# Side-chain changes in a minibinder against a bacterial DM2 domain-containing protein

The target is a bacterial DM2 domain-containing protein.

Target sequence: MPTKSDTKPKAAAKPKAAPKAKDGTKVDGLHRPLQPSPELAAVVGDTPLSRSDVVSKLWEHIKANDLQNPADKREILADEKLEKVFGKPKVTMFEMNKLISPHLK

Starting binder sequence: QKAIIRFIDEQLYEVYEGKDMMKKQLPDDSPETKELKRMAGRVVGKIHEVIDNIGEEVSDKDIKELIRLFKQAARVFKMARRLYIFMKRLNQ

This is the structural model for those sequences.
Amino acid sequence: MPTKSDTKPKAAAKPKAAPKAKDGTKVDGLHRPLQPSPELAAVVGDTPLSRSDVVSKLWEHIKANDLQNPADKREILADEKLEKVFGKPKVTMFEMNKLISPHLK
Amino acid sequence: QKAIIRFIDEQLYEVYEGKDMMKKQLPDDSPETKELKRMAGRVVGKIHEVIDNIGEEVSDKDIKELIRLFKQAARVFKMARRLYIFMKRLNQ
């Protein structure tokens, strides 16, 4: 059986899955859509996205283009697009997360 | 600080691979699959918020919170792998 939620939220509707209600109910993920800079948009698109979505799209790009260092998969070898975002040709996972912050408004 | 950053790097790699595994192995059809993906998204979002707020050095408070969040992510991915195995057995 699926586990029940440990803490019951005080949702106005039945809190089963997070419905996309617009009736003034709290909308958490959508409060943080951020506009990518032109450099970042070349990789993730130019529509506002949450930070989590941006990172997911970055990871998809990294894997699709084999941008991981084969000797250390935690290191990203920036292509031309990502170098414009990071400002450097190599970054770690932690660095990538820190360096995208100025590119999201 | 080097060891802490390396640990965070390893855990982030595992988190991103776990999300990728869920996307590829759990199609977006069942309520159970959608719930696990939502749970993963929430935990990963919180991880990113903690990392974004880290200054020049990782504080003890930051690493303790990240460890807690990385454990939560691992539990979600474990449930996802179990669901995948269960669904695979049903298709035999």

Nothing here is measured experimentally: all structures and binding effects are computational predictions.

## Helix 1 and the binder's periphery

After L12G in helix 1, is the binder predicted to hold the target more or less avidly?

Result: Far less avidly, it seems. Leucine rests against target M93, which glycine hardly reaches, and binder Y16 loses its hydrogen bond to target N97. Glycine probably leaves a gap and loosens the helix. The starting design remains the current lead.

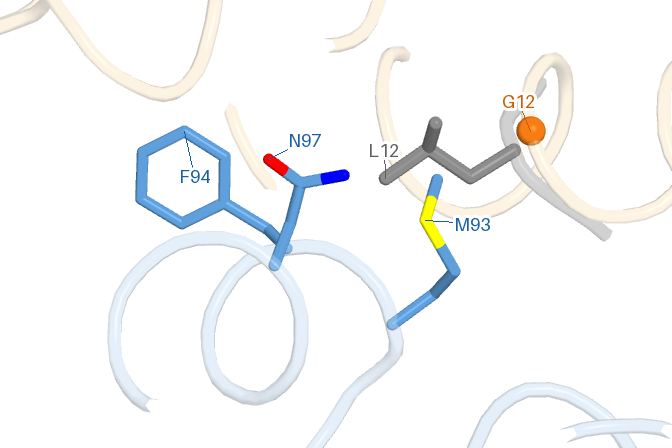
L12G beside target M93, F94 and N97, with the old side chain gray, the new one orange and target residues blue. The close-ups each come from a single predicted structure, whose polar contacts are dashed; the discussion ignores those that don't recur across predictions.

A quick check on D9Y, E10W and Y13E in helix 1: predicted gain, loss or wash?

Result: A large loss. In the current lead, D9 hydrogen-bonds to the backbone of target M93 and F94, E10 pairs with target R74, and Y13 lies against target W59, K73 and R74. The new design cannot be placed reliably, so its contacts are unknown.

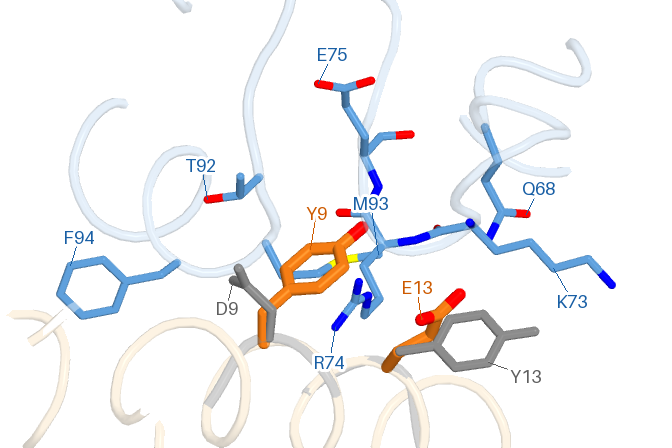
D9Y and Y13E laid onto the earlier pose, near target K73, R74, M93 and F94.

Is a gain, a loss or no change expected from R6W in helix 1?

Result: No real change. Arginine has no steady partner, while tryptophan leans on target R74, and binder E49 now meets target L30. These additions apparently count for little, and R6 stays.

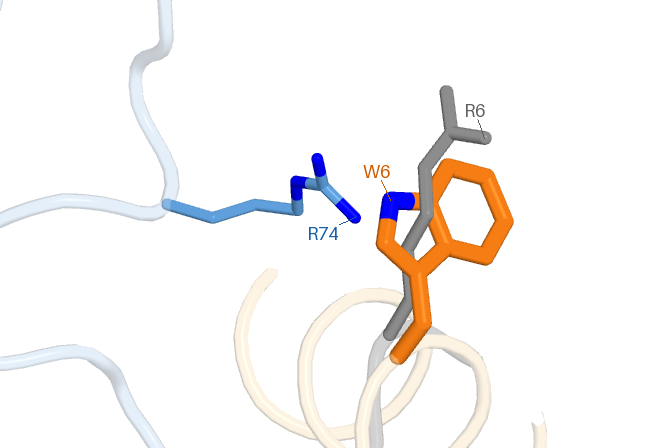
R6W beside target R74.

Does E35D in helix 2 hurt predicted binding?

Result: No, it is essentially unchanged. Neither acid makes lasting contact with the target, which probably explains why length matters little here. E35 stays.

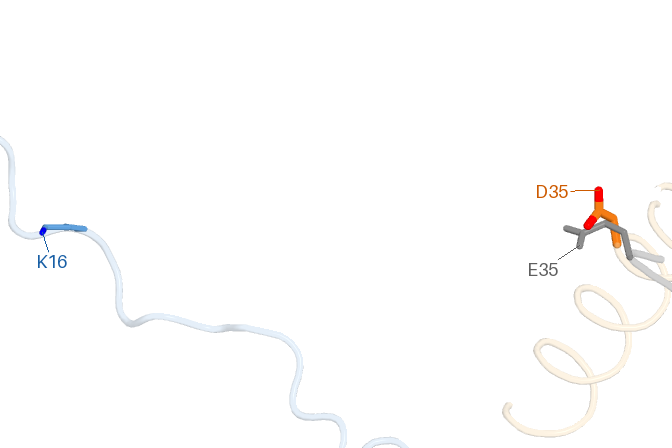
E35D shown with target K16.

## Around target M93, F94 and K98

Are D9E in helix 1, I51V in helix 2 and I54M in the following loop predicted to damage the interface?

Result: Yes, binding likely suffers. Glutamate hydrogen-bonds to target T92 but gives up aspartate's bonds to the target backbone, perhaps because it is too long. V51 loses a backbone bond to target K98, while M54 preserves isoleucine's contacts. No single change can be blamed.

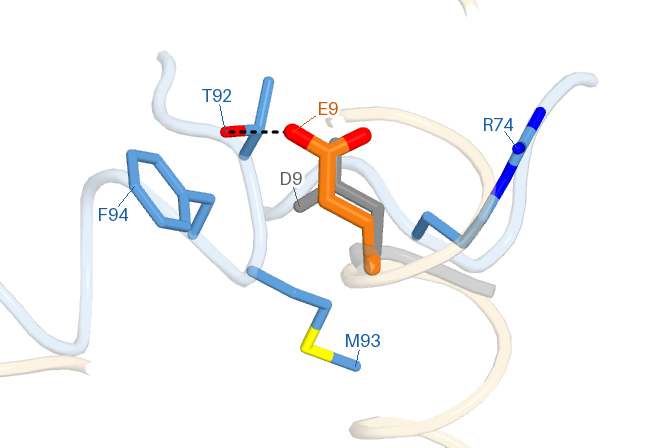
D9E among target R74, T92, M93 and F94.

Tighter or looser modelled binding after L12F, D52E and I54Y?

Result: Much looser. F12 reaches beyond target M93 to F94 and N97, but binder positions 51, 52 and 54 all lose their backbone bonds to target K98, and E52 lacks the bond to target S101. The larger side chains may displace the end of helix 2, and a new bond from binder G55 to target K98 apparently fails to compensate.

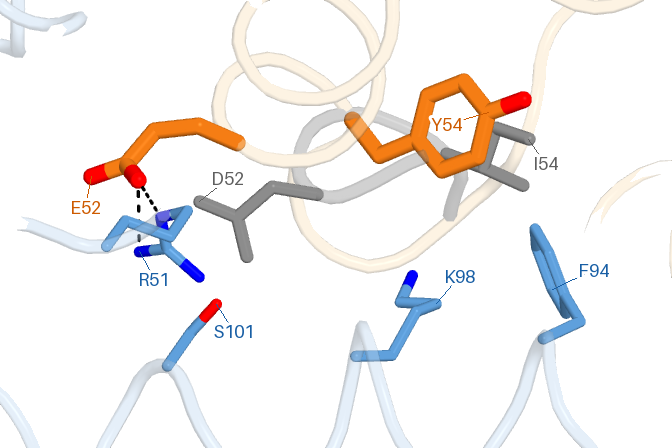
D52E and I54Y near target R51, F94, K98 and S101.

After I8Y in helix 1, is the binder expected to bind more or less avidly?

Result: Less avidly, it seems. Both side chains sit against target F94, so the contacts do not explain the decline.

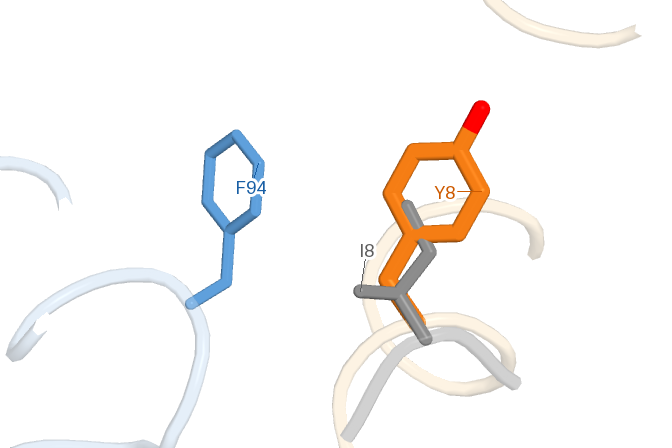
I8Y beside target F94.

Taking D9E, E17Q and G41M together: predicted gain, loss or wash?

Result: Loss. E9 again trades bonds to the target backbone for one to target T92. Farther along helix 1, neutral Q17 gives up the salt bridge to target K63 and only grazes target W59. M41 in helix 2 adds contact with target H31. Both designs containing D9E fall behind, which casts suspicion on it without isolating it.

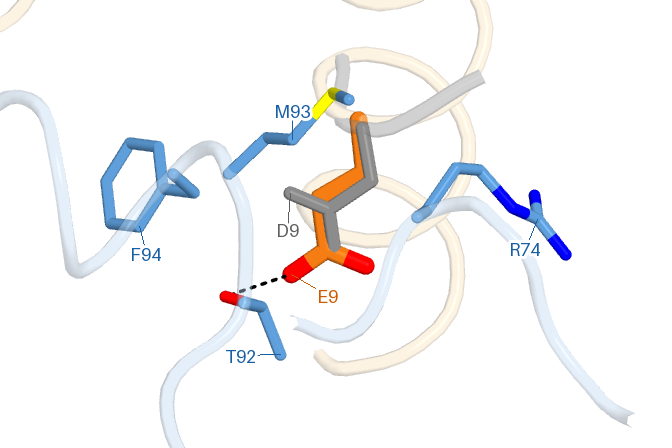
D9E with target R74, T92, M93 and F94.

Gain, loss or no change in computed binding from R6A, L12K and I54V?

Result: A large loss. The smaller V54 keeps its backbone bond to target K98 but no longer covers target F94. K12 replaces binder Y16 as the partner of target N97. A6 scarcely reaches target R74, and binder E10 stops resting against that arginine. This design alone cannot separate the effects.

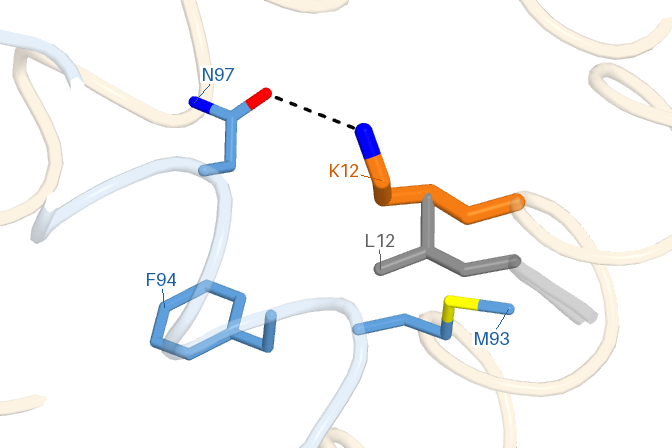
L12K near target M93, F94 and N97.

Does L12K alone hurt predicted binding?

Result: No, it is about the same. Lysine's long carbon chain lies against target M93 as leucine does, and its tip bonds to target N97 in place of binder Y16. The previous loss therefore probably involves R6A, I54V or the combination. The current lead keeps L12.

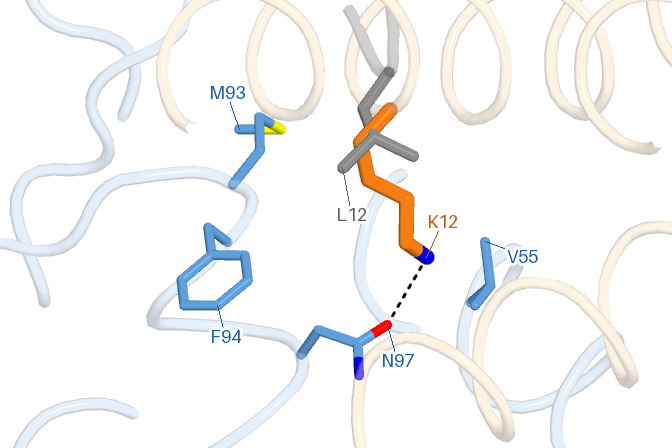
L12K with target V55, M93, F94 and N97.

Is D52A, near the end of helix 2, predicted to damage the interface?

Result: No, binding likely holds. Alanine still touches target R51 but loses the salt bridge to it, along with hydrogen bonds to target K98 and S101. These polar links may barely repay the cost of shedding water. With no gain, D52 stays.

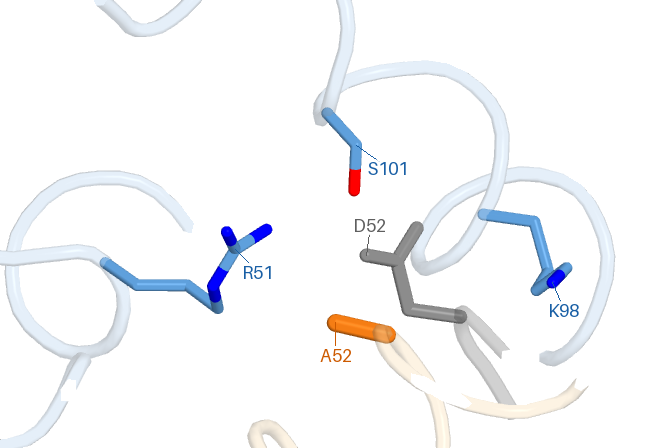
D52A near target R51, K98 and S101.

Tighter or looser predicted binding after I8L, D9S and K23R in helix 1?

Result: Neither, really. L8 still meets target F94, the small S9 retains a hydrogen bond to that residue's backbone, and R23 preserves the salt bridge to target E60. Each seems to do much of its predecessor's job, and none is carried forward.

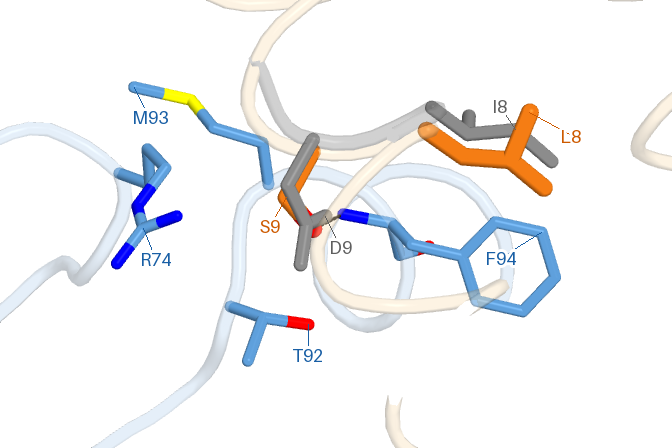
D9S and I8L near target R74, T92, M93 and F94.

## The target helix bearing W59, and its surroundings

After D20Y in helix 1, does the modelled binder hold on more or less avidly?

Result: More avidly, it seems. Aspartate offers only a salt bridge to target K63, whereas tyrosine spreads across target W59, E60 and K63, probably burying more surface. A close approach between the positive charges of binder K24 and target K63 also disappears. This design becomes the current lead.

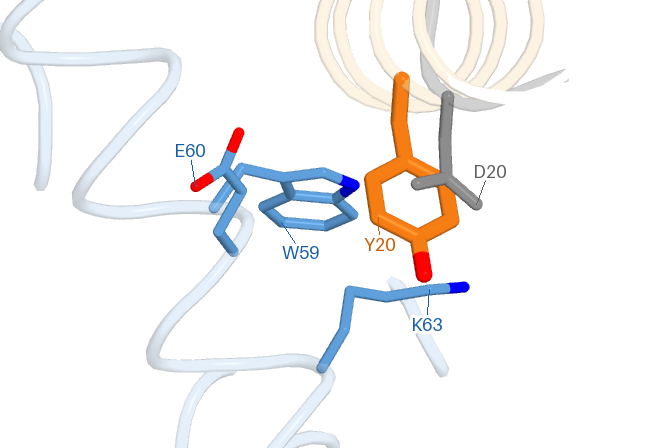
D20Y beside target W59, E60 and K63.

A quick check on D9F and Y16F in helix 1, with H48D in helix 2: predicted gain, loss or wash?

Result: A large loss. In the current lead, D9 hydrogen-bonds to target T92 and F94, while Y16 and H48 both bond to target N97 and touch target V55. Phenylalanine's side chain cannot form such bonds, but no trustworthy pose emerges, so the cause is uncertain.

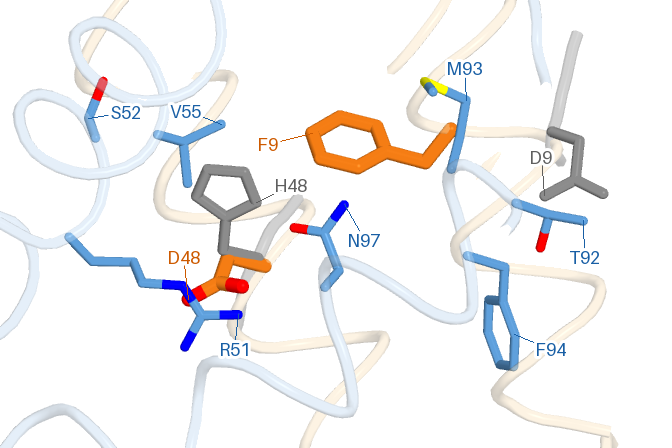
H48D and D9F laid onto the earlier pose, near target R51, V55, T92, F94 and N97.

Is a gain, a loss or no change predicted from K19R in helix 1?

Result: Gain. Lysine hydrogen-bonds to target S52 and S56. Arginine engages both the side chain and backbone of target S52 and adds a salt bridge to target D53, probably helped by its broad, charged tip. Binder K23 switches from target E60 to S56. K19R joins D20Y in the current lead.

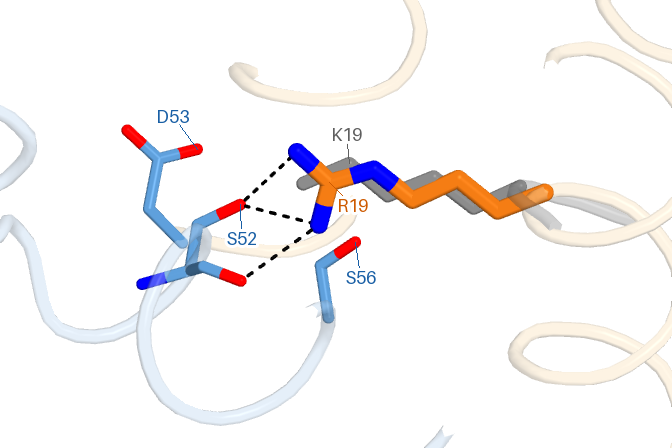
K19R near target S52, D53 and S56.

Do E17K, R19F and G45S hurt predicted binding?

Result: Yes, they do. Reversing the charge at binder position 17 removes a salt bridge to target K63 and a hydrogen bond to target W59. F19 touches target S52 but makes none of arginine's polar links. These losses plausibly outweigh the new contacts, including one from S45 in helix 2 to target L30.

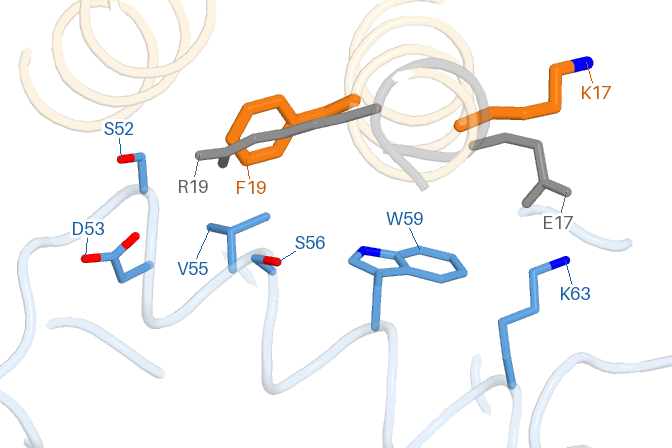
R19F and E17K near target S52, D53, W59 and K63.

## The flanks at target R74 and L30

Are R6G and E10S in helix 1, with P27K in a loop, expected to damage the interface?

Result: No, they likely benefit binding. Where R6 only brushes target R74, the G6 backbone hydrogen-bonds to it, and S10 replaces glutamate's packing with another hydrogen bond. Smaller side chains may let the target arginine settle closer. Binder position 27 has no steady contact before or after. Credit cannot be divided, and all three changes enter the current lead.

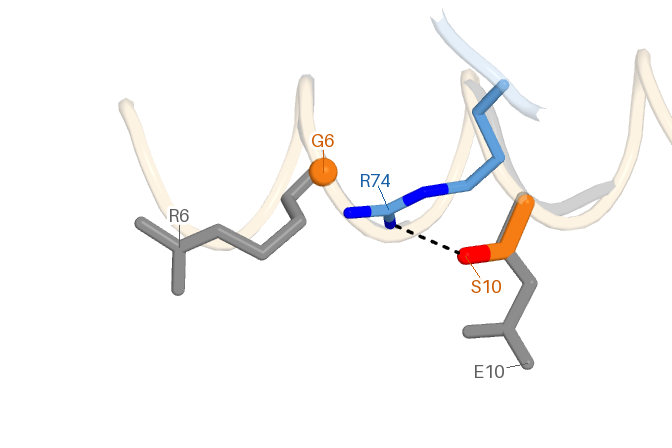
R6G and E10S beside target R74.

Tighter or looser computed binding after E17G, R42M and N53E?

Result: Looser. G17 gives up glutamate's bonds to target W59 and K63. In helix 2, M42 loses arginine's salt bridge to target D23 and most of its contact with target L30, while position 53 stays unengaged. Either lost salt bridge could contribute.

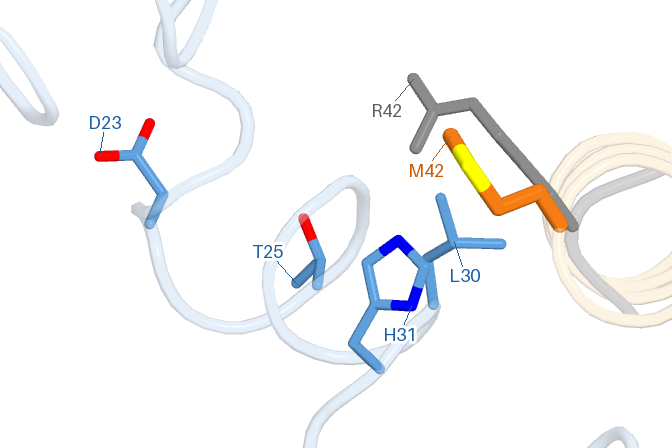
R42M near target D23, T25, L30 and H31.

After D9K, Y20H and R42N, is the binder predicted to bind more or less avidly?

Result: Far less avidly, it seems. K9 loses the hydrogen bonds to target T92 and F94 and brings a positive charge close to target R74. H20 no longer reaches target E60, and N42 lacks the salt bridge to target D23. All three may share in the decline, and none is kept.

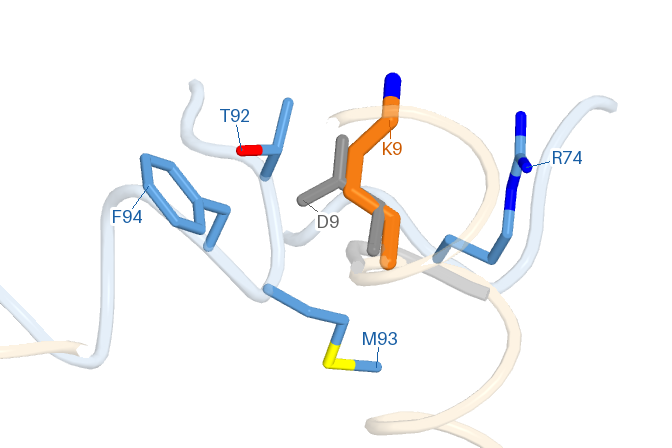
D9K among target R74, T92, M93 and F94.

## The whole interface

The best design carries R6G, E10S, K19R, D20Y and P27K, and its predicted binding is far better than that of the starting design.

Final binder sequence: QKAIIGFIDSQLYEVYEGRYMMKKQLKDDSPETKELKRMAGRVVGKIHEVIDNIGEEVSDKDIKELIRLFKQAARVFKMARRLYIFMKRLNQ

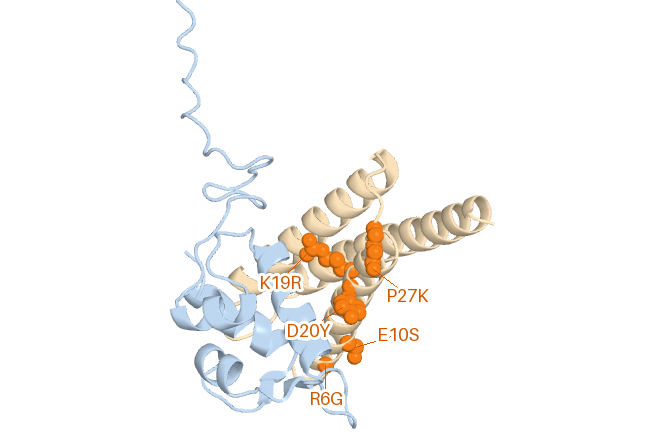
The final complex, with the target pale blue, the binder pale orange and side chains that differ from the start as orange spheres.

What does this target want from a binder? The predictions most clearly favor tyrosine at binder position 20, lying across target W59, E60 and K63, and arginine at 19, facing target S52 and D53. Position 12 appears to need a carbon chain long enough to reach target M93, as in leucine or lysine.

Evidence from grouped changes is less certain. It favors a short hydrogen-bonding side chain at binder position 9, small residues at 6 and 10 beside target R74, glutamate at 17 for target K63, and arginine at 42 for target D23. The best design also retains binder Y13 and Y16 against target W59 and M93, H48 bonded to target N97, and I51 and I54 against target F94, with their backbones bonded to target K98.

The predictions argue against glycine at binder position 12 and tyrosine at 8. More tentatively, they disfavor long or aromatic side chains at 9, loss of the acid at 17, and added bulk around the end of helix 2.